The surface we are looking at has two parts: a set of strands where hydrophobic side chains lie among charged ones, and a neighboring group of helices and loops. It belongs to an HTH deoR-type domain-containing protein from Veillonella. Our binder has 64 residues and three helices. Helix 1 lies on the target's strands, helix 3 meets its helices, and helix 2 spans both parts.

Here is the target: MSRLKKQERQKQLTEKLNITPFLTDEELASHFGVSVPTIRLDRLELGIPELRERIKAMATEHAQDEQPEPIQHEIVGELIDVTEGKQALSMLHTTPDMEDRFGYIDPQYLYAQANSLAKLVMGSTLCSAEVGNIKYKNPVESGTNLVAKAEIVRRRGDKYFIWVIIRDKIKEVFRAKFIMESVENRV

And here is the starting binder: MSLEDLARELALEFLGLAPTPEDFLDFLRAWILYYRRNGFPNAEEARRNFARGFARYVEYLRRR

Computed backbone of the complex, before any changes:
């Protein structure tokens, strides 16, 4: 088995990580037929960060590309992804300080996660009026991770029909059907 | 199935399996960006790639 020269290996390593950034040093070493320390030295010479830092950099790049810049809308939770005018996903990690007097997560946090995400997916327009049908399907314990999906299912003029479902890993805990009216912006 | 629908399913399946919620979100966001830039041709393949890559990333994080 022939080994590539150092310069050619480093070029191919850069190209491979641009295409497949999730590879570990062990996987790269296996691919190029060299030791793991050799791959680590290659990365150091090339200025290529370790796996965790590569993942964090891409995650940061994703968040910057997906945030609406003209209007900053703060959501409750952490945004996973948004396709403005279509749908959005968020996560909320629940903590004991969110519990009501009955020991479950206060429903206000479920509503806040859903409503804030719905307004984000509607975009930069101001919401002049809203109506919602809300179902609190199952109680939520602290320490639970909640995933919300907000989807624009219909638009009729300035009215947006937005369905939100919140789940934990096992079950649906919340459902909302919003009708939100926008204020048309004129330039 | 769209990339966004698959991302929701992966969040529901794998959230809580990383050392922190932030570690999971970092990986998922990077994975979404990767397929958005490089094309999303096959949900089954992309799901397998997520599961394998995420498992290796979690193992990497725990060894540090």
């Amino acid at each position: 088995m022939s080994r590539l020269k150092k310069q050619e290996r480093q070029k191919q390593l850069t190209e491979k990580l641009n295409i497949t950034p999730f590879l570990t040093d062990e996987e790269l070493a296996s691919h190029f037929g060299v030791s793991v320390p050799t791959i680590r030295l290659d990365r150091l010479e090339l200025g290529i960060p370790e796996l965790r830092e590569r993942i964090k950099a891409m995650a940061t790049e994703h968040a910057q590309d997906e945030q609406p810049e003209p209007i900053q809308h703060e959501i409750v939770g952490e945004l996973i992804d948004v396709t403005e005018g279509k749908q959005a996903l968020s996560m909320l990690h629940t903590t004991p300080d969110m519990e009501d007097r009955f020991g479950y997560i206060d429903p206000q946090y479920l509503y806040a996660q859903a409503n804030s995400l719905a307004k984000l997916v509607m975009g930069s327009t101001l919401c002049s009026a809203e109506v919602g049908n809300i179902k609190y399907k199952n109680p939520v314990e602290s320490g639970t991770n909640l995933v919300a999906k907000a989807e624009i299912v219909r638009r009729r003029g300035d009215k947006y029909f937005i369905w939100v479902i919140i789940r934990d890993k096992i079950k649906e805990v919340f459902r909302a059907k919003f009708i939100m009216e926008s204020v048309e912006n004129r330039v | 199935m769209s990339l966004e629908d698959l991302a929701r399913e992966l969040a529901l399946e794998f959230l809580g399996l990383a050392p922190t919620p932030e570690d999971f979100l970092d990986f998922l966001r990077a994975w979404i960006l990767y397929y958005r830039r490089n094309g999303f041709p096959n949900a089954e393949e992309a799901r397998r790639n997520f599961a394998r890559g995420f498992a290796r990333y979690v193992e990497y994080l725990r060894r540090r």

Every structure and every effect we discuss comes from a computer prediction rather than a measurement. Each trial modifies the best design so far, which we call the parent.

## Trial 1: E4Q

The E4Q variant's predicted engagement with the target intensifies. In helix 1, the binder's Glu4 holds a negative charge close to the target's Asp81. Glutamine is about the same size but neutral, and it hydrogen-bonds to the target's Asp81, Thr83 and Gln87 backbone. Exchanging repulsion for hydrogen bonds plausibly explains the gain, and E4Q is carried forward.

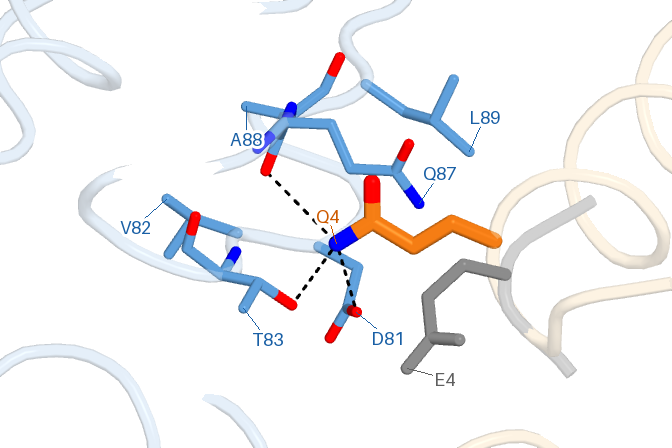
E4Q, with the old side chain in gray, the new one in orange, and target residues including Asp81, Thr83 and Gln87 in blue. The close-ups each come from a single predicted structure, whose polar contacts are dashed; a bond that most other predictions lack is treated as absent in the text.

## Trial 2: R8K+L15K+Y57S

For R8K+L15K+Y57S, the computed consequence for complex formation is a large loss. In the parent, Arg8 rests on the target's Leu89 and Lys149, Leu15 on its Met91 and Asn145, and Tyr57 on its Leu51, Arg52 and Ile55. The variant cannot be placed reliably, so we have no new contacts to read. A charge at position 15 or the missing ring in helix 3 could each be costly. We keep the parent.

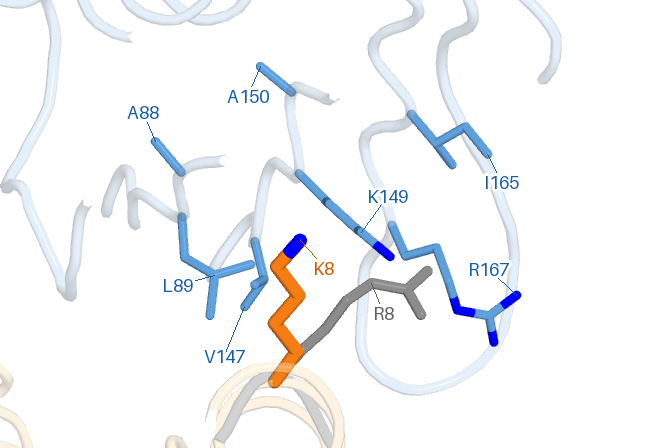
R8K, with the variant laid onto the parent's pose, near target residues Leu89, Lys149 and Arg167.

## Trial 3: G53S

Relative to the parent, G53S makes the modelled interaction neither stronger nor weaker. The binder's Gly53, in helix 3, has no consistent contact, whereas serine reaches Phe22 in a target loop. A small polar group presumably gains little from an aromatic ring, and the substitution is not retained.

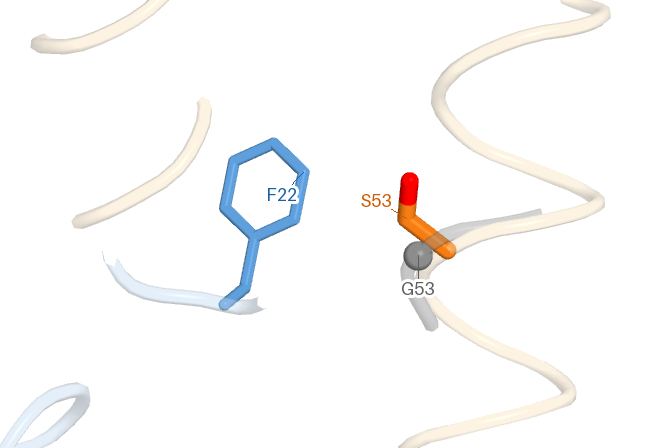
G53S beside the target's Phe22.

## Trial 4: L28Y

The L28Y variant is predicted to bind far worse. In helix 2, the binder's Leu28 sits against the target's Ile80. Tyrosine keeps that contact and adds a hydrogen bond to the target's Asp81. But Asp81 loses its hydrogen bond with the binder's Gln4, and the binder's Arg29 loses its salt bridge to the target's Glu78. The larger ring seems to disturb its neighbors, so leucine stays.

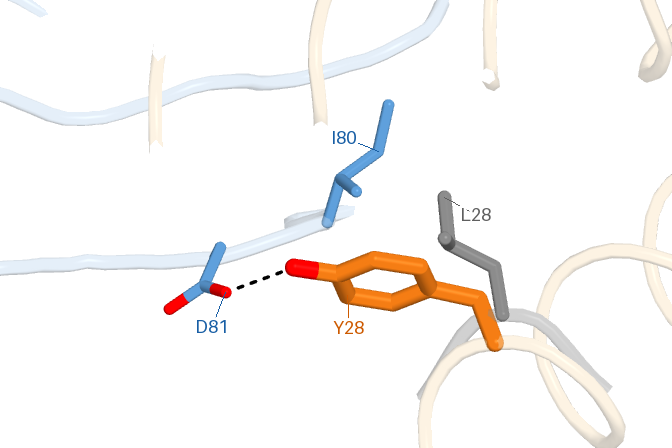
L28Y beside the target's Ile80 and Asp81.

## Trial 5: Q4E+L12A+Y34W

The computed verdict on Q4E+L12A+Y34W is greatly reduced binding. This variant restores the acid that faced the target's Asp81, shortens a leucine that touches the target's Val147, Arg167 and Asp168, and enlarges a ring beside its Phe22. No trustworthy arrangement of the complex emerges, and we cannot divide the blame. The parent stands.

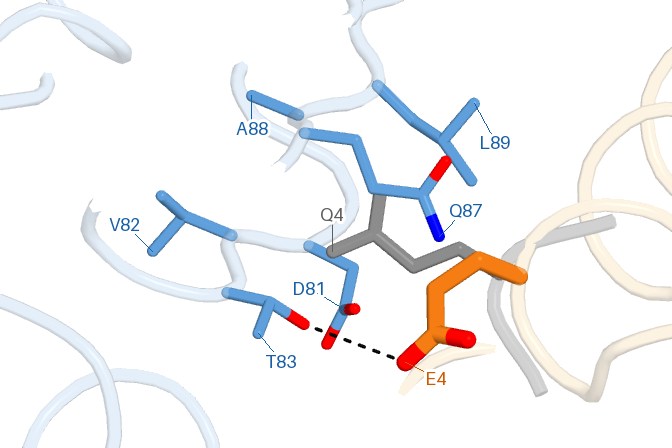
Q4E near the target's Asp81, Thr83 and Gln87.

## Trial 6: R8M+A30T+R36E

With R8M+A30T+R36E, predicted engagement fades. The binder's Met8 adds packing against the target's Val147 and Arg167, while Thr30 keeps alanine's contact with the target's Met58 but loses Phe22. The binder's Arg36 forms salt bridges with the target's Glu66 and Asp81; glutamate gives up both and puts a like charge near Asp81. That reversal is a reasonable suspect, though it is not tested alone. None of the three is kept.

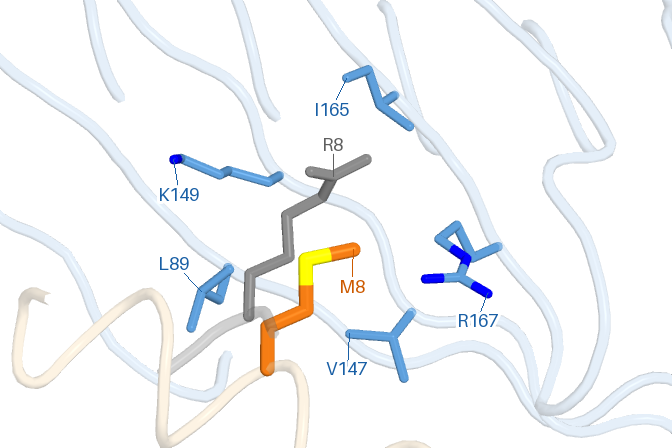
R8M among the target's Leu89, Val147, Lys149 and Arg167.

## Trial 7: R8F+L15M+N49M

R8F+L15M+N49M brings a predicted gain in complex formation. The binder's Arg8 carries a positive charge near the target's Arg167. Phenylalanine removes that charge and extends the contact from the target's Leu89 and Lys149 to its Val147, Ile165 and Arg167. Remember that lysine and arginine have hydrocarbon stems on which a ring can rest.

The binder's Met15 exchanges leucine's contact with the target's Met91 for Val147, Asp168 and Lys169, keeping Asn145. In helix 3, Met49 reaches the target's Phe22, where asparagine had no lasting contact. Broader nonpolar packing probably helps, but the credit belongs to the trio, and all three enter the parent.

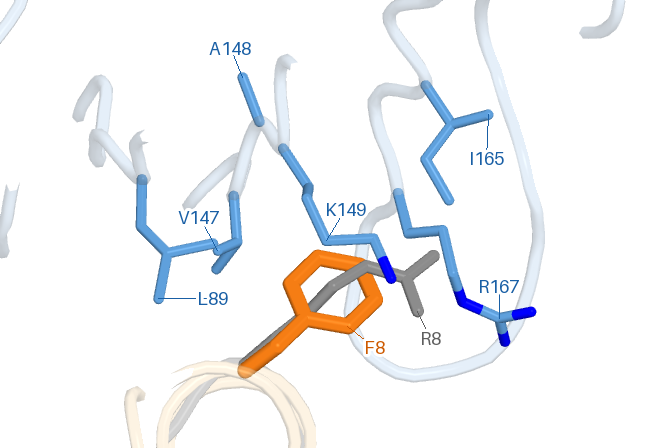
R8F among the target's Leu89, Val147, Lys149, Ile165 and Arg167.

## Trial 8: G16E

Compared with the parent, G16E makes the modelled interaction stronger. In helix 1, the binder's Gly16 only grazes the target's Asn145, while glutamate lies against the target's Lys169. No salt bridge is seen, but the opposite charges may still attract, and glutamate generally suits a helix better than glycine does. We carry G16E forward.

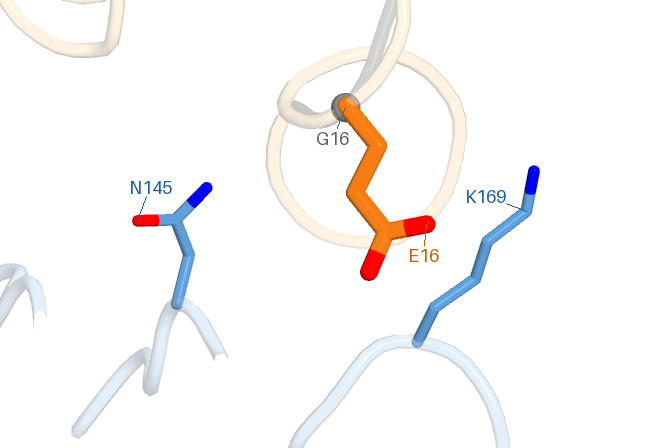
G16E near the target's Asn145 and Lys169.

## Trial 9: M15D

The M15D variant is expected to bind far worse. In the current parent, Met15 touches the target's Met91, Asn145, Val147 and Asp168. With aspartate, the binder finds no dependable position. A short, charged side chain is probably hard to bury on this partly hydrophobic patch, especially near another acid. Methionine stays.

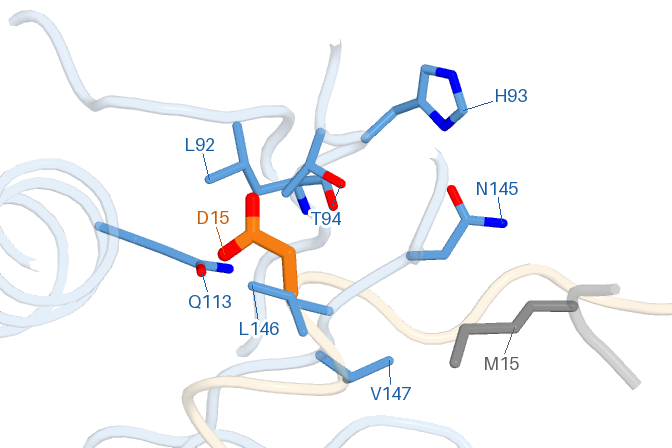
M15D, with the variant superimposed on the parent's pose, near the target's His93, Asn145 and Val147.

## Trial 10: Y34F

The verdict on Y34F is essentially unchanged predicted binding. The binder's Tyr34, in helix 2, leans on the target's Pro21, and phenylalanine touches both Pro21 and Ile19. The hydroxyl therefore looks dispensable, but with no clear gain the parent keeps tyrosine.

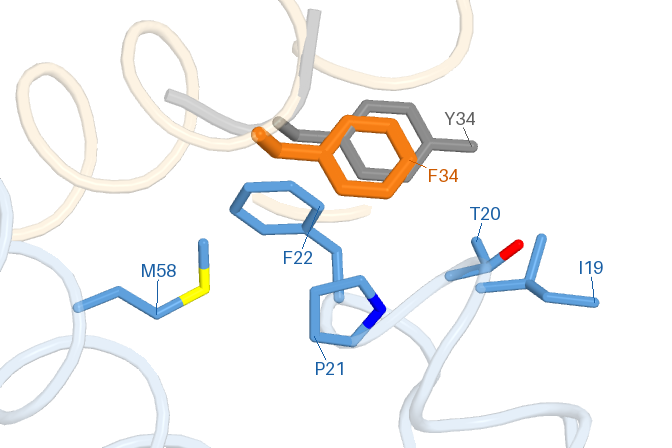
Y34F beside the target's Ile19, Pro21 and Phe22.

## Trial 11: F8Y+D26I+Y34M

The F8Y+D26I+Y34M variant's modelled engagement remains about steady. The binder's Tyr8 keeps the target's Leu89, Val147 and Lys149 but loses Ile165 and Arg167. In helix 2, Ile26 gives up aspartate's salt bridge to the target's Lys56 and lies against Ile55 and Lys56, while the binder's Met34 touches the target's Pro21 and Phe22. These changes may each be mild, or they may cancel. The parent is unchanged.

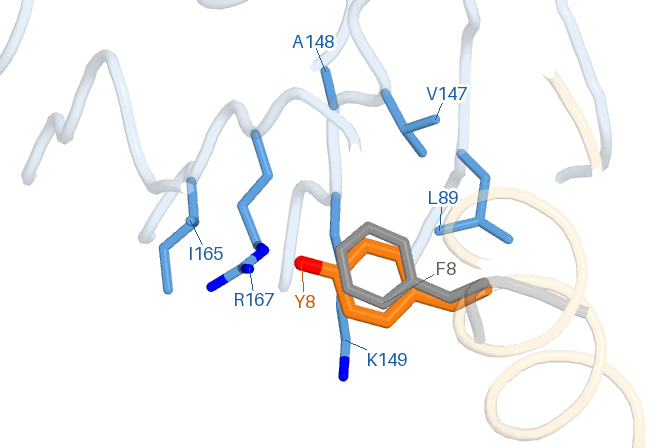
F8Y among the target's Leu89, Val147, Lys149, Ile165 and Arg167.

## Trial 12: F27Y

F27Y makes no appreciable difference to computed complex formation. Either ring at this helix 2 position rests on the target's Phe22 and Ile55. The binder's Asp26 loses its salt bridge to the target's Lys56, with no evident net cost. There appears to be room for the hydroxyl but no reward for it, and we keep phenylalanine.

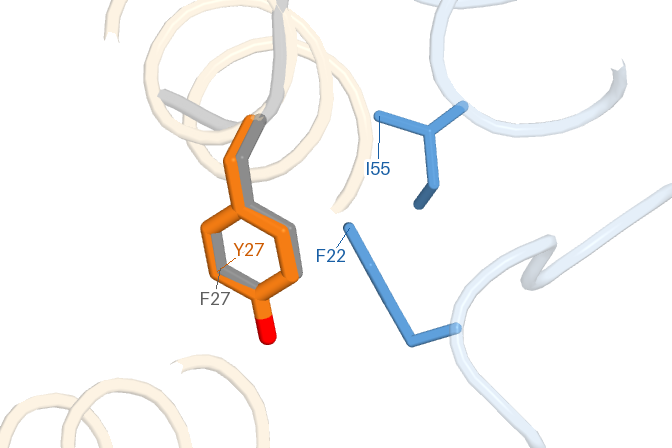
F27Y beside the target's Phe22 and Ile55.

## Trial 13: Q4E

Relative to the parent, Q4E makes the predicted interaction weaker. The binder's Gln4 hydrogen-bonds to the target's Asp81, Thr83 and Gln87. Glutamate loses those bonds and again sets one acid against another. This is our first trial in reverse, and it suggests that the preference for an amide survives the other changes in helix 1. Glutamine stays.

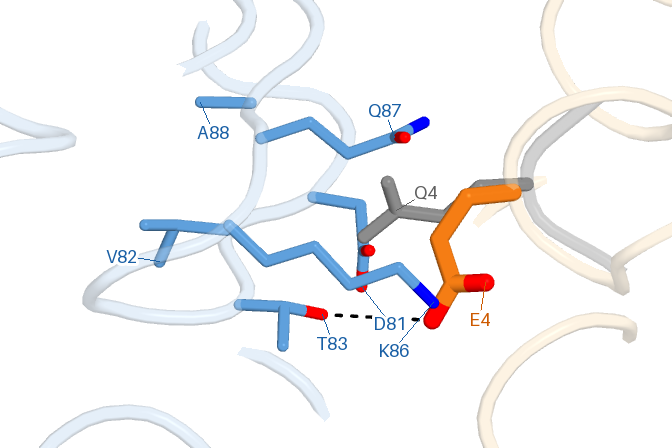
Q4E beside target residues Asp81, Thr83, Lys86 and Gln87.

## Trial 14: I32A+R36N+N38S

The I32A+R36N+N38S variant is predicted to bind much worse. All three substitutions lie in helix 2. Shrinking the binder's Ile32 keeps its contact with the target's His62 but loses Asp81. Asparagine at position 36 only brushes those two residues, and arginine's salt bridge to Asp81 is gone. Position 38 has no stable contact before or after. A looser hold around Asp81 is a likely explanation, though no single substitution is isolated. We retain the parent.

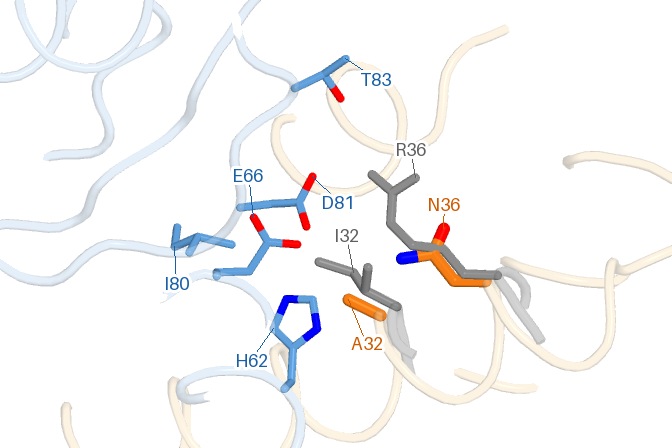
R36N and I32A near the target's His62, Glu66 and Asp81.

## Trial 15: L25Q

The computed verdict on L25Q is sharply reduced binding. The binder's Leu25, in helix 2, nestles against Glu78, Ile80 and Met91 on the target's strands. The variant yields no reliable complex to inspect, but a polar amide is presumably a poor partner for isoleucine and methionine. Leucine stays.

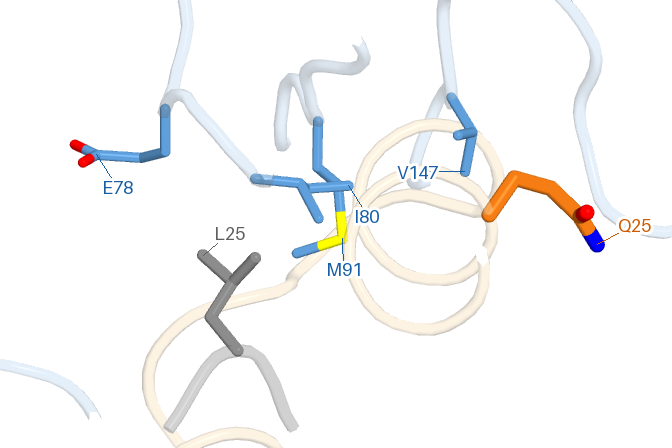
L25Q, with the variant laid onto the parent's pose, near the target's Glu78, Ile80 and Met91.

## What this target wants

The best design is the one from trial 8. It carries E4Q+R8F+L15M+G16E+N49M and is predicted to bind far better than the starting binder.

Here is its sequence: MSLQDLAFELALEFMELAPTPEDFLDFLRAWILYYRRNGFPNAEEARRMFARGFARYVEYLRRR

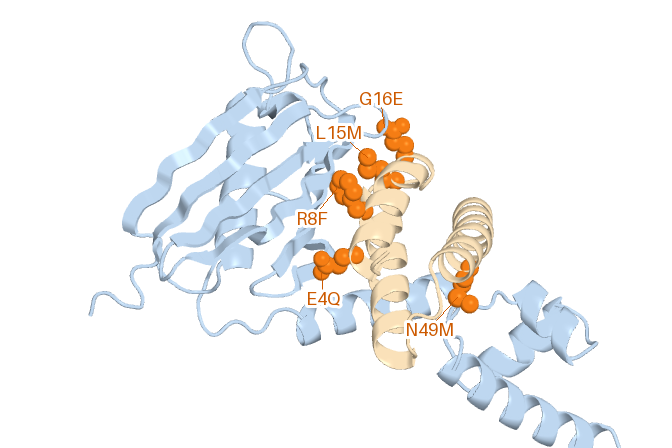
The whole final complex, with the target in pale blue, the binder in pale orange, and side chains that differ from the start as orange spheres.

On the target's strands, the predictions favor nonpolar side chains: leucine at binder position 25 against the target's Ile80 and Met91, and leucine at position 28 against Ile80. They also favor an aromatic ring at position 8 and methionine at 15, around the target's Val147. Those two arrive together with Met49, which has no steady contact in the final complex, so their separate contributions remain uncertain.

Around that patch, the predictions favor matching the target's polar groups. Binder position 4 prefers a neutral amide facing the target's Asp81 and Thr83, and position 16 prefers glutamate to glycine near the target's Lys169. Combined substitutions also argue for keeping the binder's Ile32 and Arg36 beside Asp81. Near the target's Pro21 and Phe22 there is more freedom, since binder positions 27 and 34 accept either phenylalanine or tyrosine.

Finally, the predictions argue against acids facing the target's Asp81 and, on the binder, against aspartate at position 15, a polar amide at 25 and a bulky tyrosine at 28. That tyrosine makes a new hydrogen bond and still fares far worse, so weigh each new contact against what its neighbors lose.